Reshaping a nanobody against a helix-turn-helix protein

The target is a helix-turn-helix protein from Actinocrispum wychmicini: MRWWPVSIEAIRWALNAAPIPRDRRDASSLAVVLVGLANHADPDGRNAFPSLARLAQYTRLSERSIRYALRELEKLDLIQGSDPDIVAAYVKRADRRPNGYDLAMHRHDCGQSG

The binder starts as this nanobody: QVQLVETGGGLVQAGGSLRLSCAASGNISSMFFLGWYRQAPGKQRELVAAILIGGRIAYADSVQGRFTISRDNAKNAVYLQMNSLTPEDTAVYFCNAISLSASRGGGIYDYWGQGTQVTVSS

Predicted complex (target, then binder):
Amino acid sequence: MRWWPVSIEAIRWALNAAPIPRDRRDASSLAVVLVGLANHADPDGRNAFPSLARLAQYTRLSERSIRYALRELEKLDLIQGSDPDIVAAYVKRADRRPNGYDLAMHRHDCGQSG
Amino acid sequence: QVQLVETGGGLVQAGGSLRLSCAASGNISSMFFLGWYRQAPGKQRELVAAILIGGRIAYADSVQGRFTISRDNAKNAVYLQMNSLTPEDTAVYFCNAISLSASRGGGIYDYWGQGTQVTVSS
């Protein structure tokens, strides 16, 4: 299995700059899942395709909670689906192919410090 | 609650080596992120090296091949071996740890040390 280089830029964006509304009850779960995706993004923040089981291992959230968080992150425009042809090039078995996500790393909270 | 204390900084001549240590007051074996940042005078703090949960390791391009991050879970310690140092490596180096909590009041807990000065003379 080929490993992406870890993108320090994606990790830092997810931790410090991504505009997750702080007043949401699920803000911590969204942040945790976003950081988990960033751990698998390529250097430009694209093509993160960890399995739900791997994200559950990292975040200590259930797979159901992770699916919910991914959906909410998409609604917030913090992630979007990757090109499925790129994911297919790296995971040949379609029945084991996770969804791929691109991080919206150019989005920033204008009022966010740090 | 985790406290981090850095040691091993100092003055070194260009081409030399230093080993930074970060002692943690708590268990680091389950941390999502263990890392070293540095801040040079007049610059923003930048990530230098990290160990992520699952064992993945990342380095900034400027230190790749010269620096090695490692940890010792039994001693609750994180290390940064710095070789082939240049004056551009002069900075305060900070240990950072991030834990993730699944509890209802949980989230991302971000811990920082006070920093240790590294000065590389020409």

The site includes a hydrophobic surface built from target helix residues Ile8, Ile11, Leu15, Ala31, Val32 and Val35. The target's helices also supply Ser28, Ser29, Asn39 and Tyr58, and its loops add Arg2, Val6, Arg60 and Leu61. Numbering runs sequentially along each chain, without an antibody scheme.

Nothing here is measured: every structure and outcome is a computed prediction. Each step makes one replacement in the reference, the best binder so far.

Problem: Binder Gly106, in the CDR3 loop, hydrogen bonds through its backbone to target Ser28. What does G106S do?

Solution: It is predicted to be neutral, and the reference stays. The serine only grazes target Ser28, suggesting that the original bond contributes little.

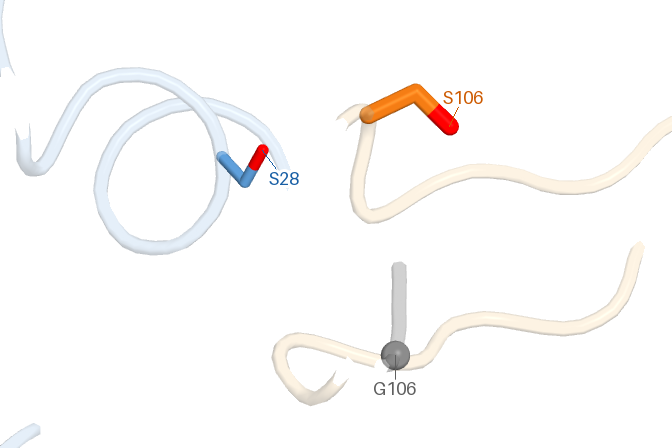
G106S near target Ser28, with the old binder overlaid on the new pose (old residue gray, new orange, target blue). These views use one predicted model apiece and draw its polar contacts as dashes; the text follows the consensus of the predictions, so the two can differ.

Problem: Binder Ile108, in CDR3, rests against target Leu15 and Ala31. Does moving its branch point with I108L matter?

Solution: The modelled interaction holds about level, so isoleucine remains. Leucine meets target Val32 instead, apparently trading one hydrophobic contact for a comparable one.

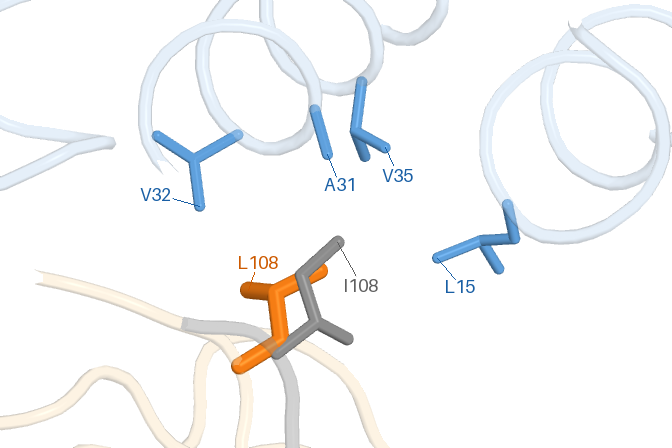
I108L with target Leu15, Ala31, Val32 and Val35.

Problem: Back at binder Gly106 and its backbone bond to target Ser28, what about G106A?

Solution: The added methyl is predicted to be harmless, but is not adopted. The variant cannot be placed reliably on the target, so its contacts are unknown.

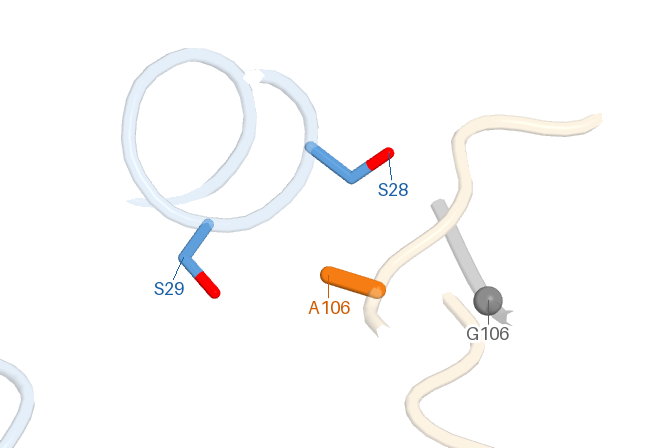
G106A overlaid on the earlier pose, beside target Ser28 and Ser29.

Problem: Binder Arg56, in CDR2, lies against target Trp3 and Val6 and hydrogen bonds to the backbone of target Trp4 and Asn39. How does R56L fare?

Solution: It is predicted to bind more weakly and is dropped. Its pose is uncertain, but a bulky, branched hydrocarbon may be ill suited to a spot beside polar backbone groups.

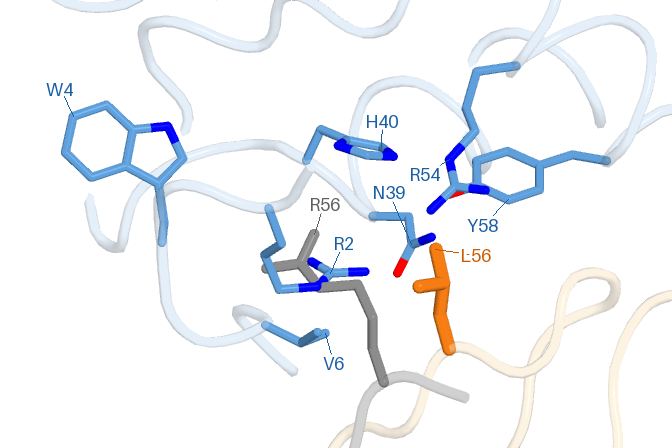
R56L amid target residues including Trp4, Val6 and Asn39.

Problem: Binder Gly107, in CDR3, just brushes target Ser28 and Val32. What follows from G107S?

Solution: Predicted binding is about the same, and glycine stays. No dependable pose emerges to show where the new hydroxyl goes.

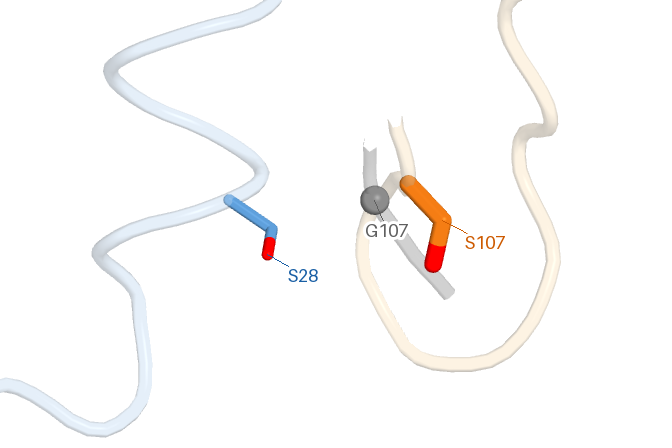
G107S beside target Ser28.

Problem: Binder Ile98, in CDR3, sits against target Leu15. What happens with I98K?

Solution: The replacement is predicted to be deleterious and is discarded. The new geometry is unresolved, though a charged side chain is plausibly a poor partner for leucine, which offers nothing to offset the cost of shedding water.

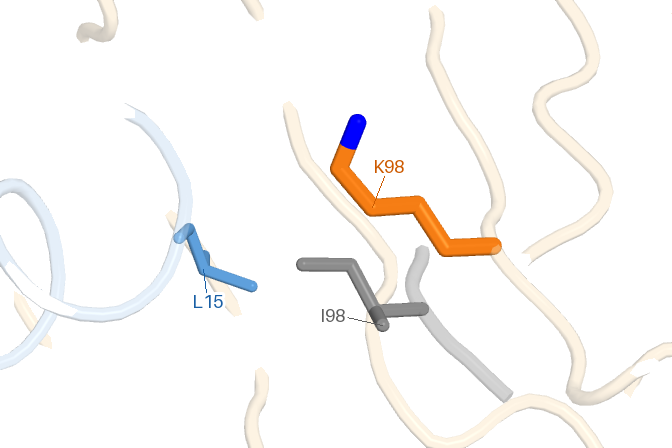
I98K next to target Leu15.

Problem: R56K keeps the positive charge where binder Arg56 meets target Trp3, Trp4, Val6 and Asn39. How does lysine compare?

Solution: It is predicted to be neutral, leaving the reference as it is. Its contacts are uncertain, but a flexible chain with a polar tip may be easier to accommodate here than leucine.

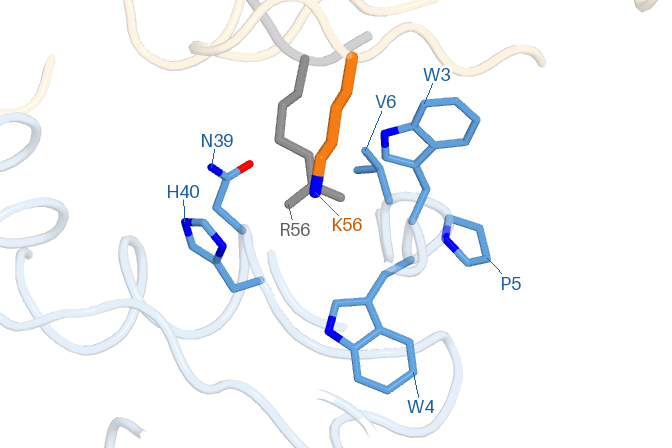
R56K with target residues including Trp3, Trp4, Val6 and Asn39.

Problem: Binder Tyr59, in CDR2, makes glancing contact with target Ile8. What is the effect of Y59M?

Solution: The modelled interaction hardly changes, and tyrosine is retained. The pose is unreliable, but the outcome suggests that this peripheral ring adds little.

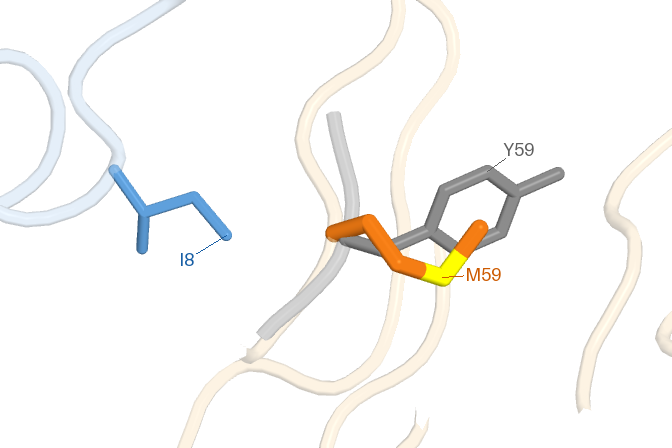
Y59M overlaid on the earlier pose, near target Ile8.

Problem: Binder Leu52, in CDR2, presses against target Val6 and Asn39. What does shortening it with L52V do?

Solution: This variant is predicted to bind more tightly and becomes the reference. Valine contacts target Ile11 instead. The shorter hydrophobic side chain may let the loop settle more comfortably against the helices.

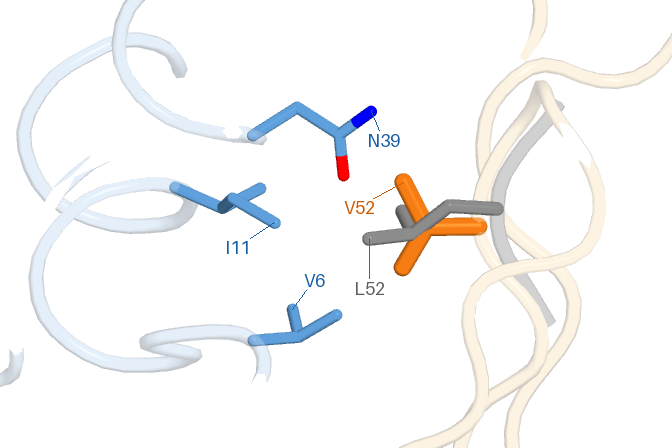
L52V with target Val6, Ile11 and Asn39.

Problem: Binder Gly54, in CDR2, scarcely reaches target Arg2 and Tyr58. Does G54Q change anything?

Solution: It is predicted to be neutral and is not kept. Glutamine hydrogen bonds to target Arg54 and lies against both that residue and target Tyr58. The cost of immobilizing a flexible polar chain may cancel those gains.

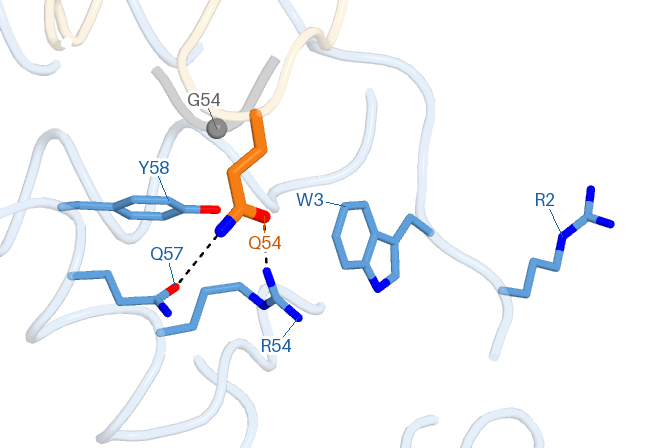
G54Q among target residues including Arg2, Arg54 and Tyr58.

Problem: With L52V in place, binder Gly106 still bonds through its backbone to target Ser28. How does G106S fare in this setting?

Solution: The modelled interaction gets stronger, and serine joins the reference. It only skims target Ser28 and Ala31, so the contacts do not explain the gain. The contrast with the first step suggests that its effect depends on the rest of the binder.

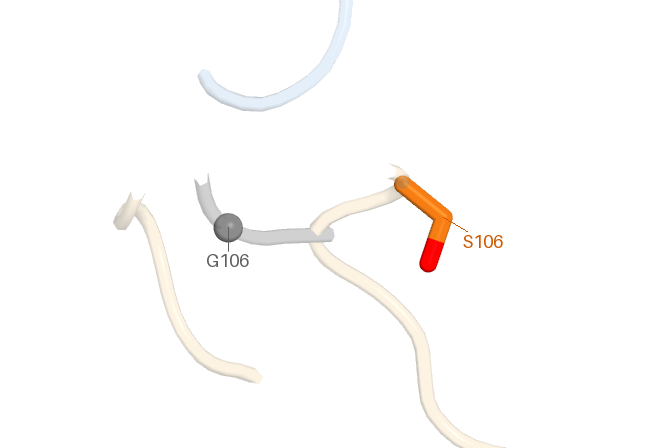
G106S, with the old binder overlaid on the new pose.

Problem: Binder Phe33, in CDR1, now leans on target Ile8. What comes of F33W?

Solution: The result is a better predicted binder, which becomes the reference. Tryptophan spans target Ile8 and Ile11, its larger ring system probably covering more of this hydrophobic helix face.

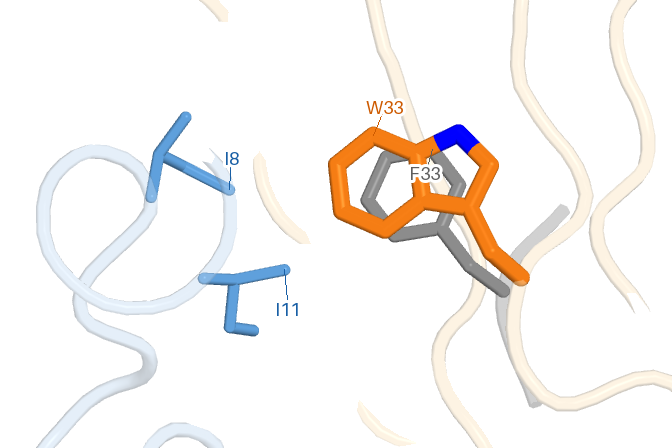
F33W against target Ile8 and Ile11.

Problem: Binder Arg56 now contacts target Val6 and hydrogen bonds to the backbone of target Trp4. What if R56G removes its side chain?

Solution: The design is predicted to bind far more tightly, and glycine is carried forward. It makes only faint contact with target Arg2 and Val6, while binder Val52 gains contact with target Asn39. Losing bulk may let CDR2 seat better, which neither leucine nor lysine would allow, although those were tried in an earlier reference.

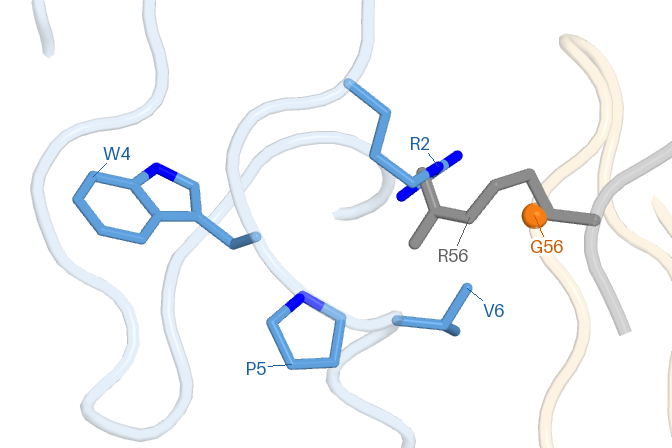
R56G beside target Arg2, Trp4, Pro5 and Val6.

Problem: Binder Ile57, in CDR2, lightly touches target Val6. Does I57V make a difference?

Solution: The trim is predicted to be harmless, and the reference stands. Valine touches the same residue just as lightly, so the missing carbon probably matters little.

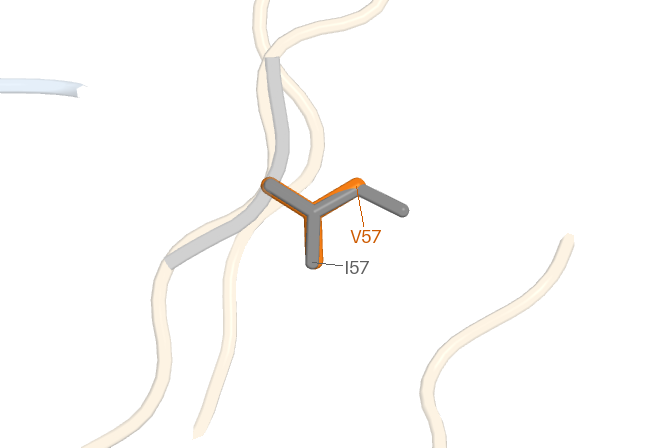
A close view of I57V.

Problem: Binder Ser30, in CDR1, hydrogen bonds to target Arg60. Where does S30N lead?

Solution: Predicted binding stays about level, and serine remains. Asparagine finds no consistent target contact, which suggests that the bond is dispensable.

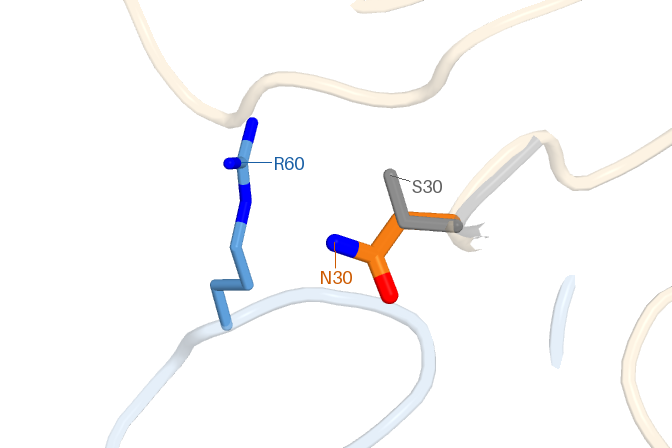
S30N near target Arg60.

Problem: Binder Leu100, in CDR3, nestles against target Val32 and Val35. What does L100F bring?

Solution: The modelled interaction gets much weaker, so leucine stays. Phenylalanine meets the same valines, so the partners alone do not explain the loss. Its broad, rigid ring may fit poorly in a space that suits leucine.

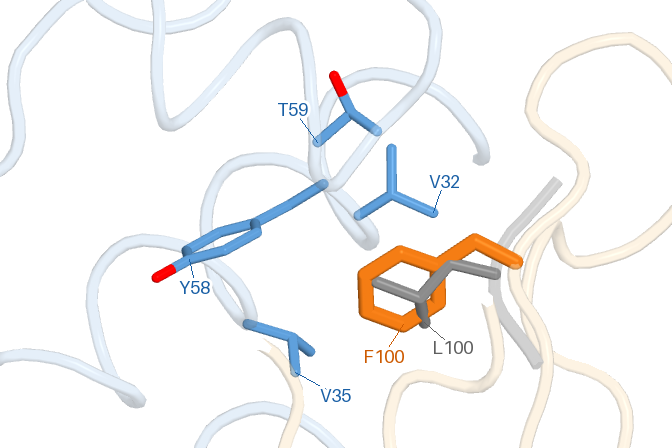
L100F with target Val32, Val35, Tyr58 and Thr59.

The best design combines L52V, G106S, F33W and R56G, and is a far better predicted binder than the start, with a confidently modelled interface: QVQLVETGGGLVQAGGSLRLSCAASGNISSMFWLGWYRQAPGKQRELVAAIVIGGGIAYADSVQGRFTISRDNAKNAVYLQMNSLTPEDTAVYFCNAISLSASRGSGIYDYWGQGTQVTVSS

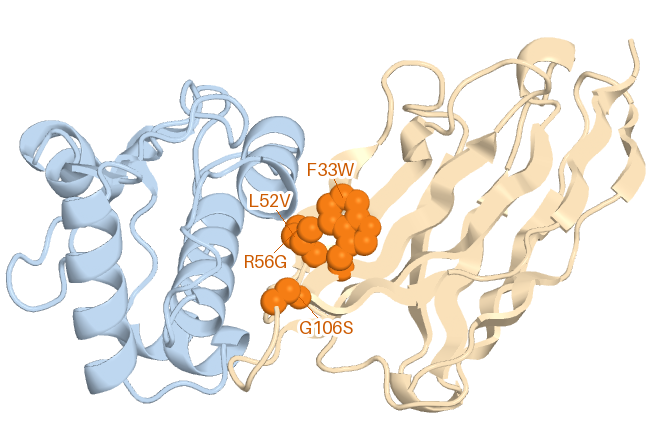
The final complex, with the target pale blue, the binder pale orange and the changed side chains as orange spheres.

For this target, the predictions favor well-fitted hydrophobic coverage of the helices. In the binder's CDR1, a large aromatic at position 33 covers target Ile8 and Ile11, while neighboring Phe32 meets target Ile11, Val35 and Asn39. In CDR3, aliphatic side chains suit positions 98 and 108, against target Leu15, and position 100, against target Val32 and Val35.

In CDR2, they favor less bulk at two positions: valine at 52, against target Val6 and Asn39, and glycine at 56. Other contacts come from binder residues whose alternatives are untested. Leu47 and Ala58 meet target Ile8, while binder Ile53 and Ala102 rest on target Tyr58 and Leu61 and bond through their backbones to target Asn39 and Ser28, respectively.

The predictions argue against lysine at binder position 98, phenylalanine at 100 and leucine at 56, and give little reward for side-chain hydrogen bonds at 30 or 54. Serine at 106 is favored only after L52V, so a neutral replacement can merit another look once the interface changes.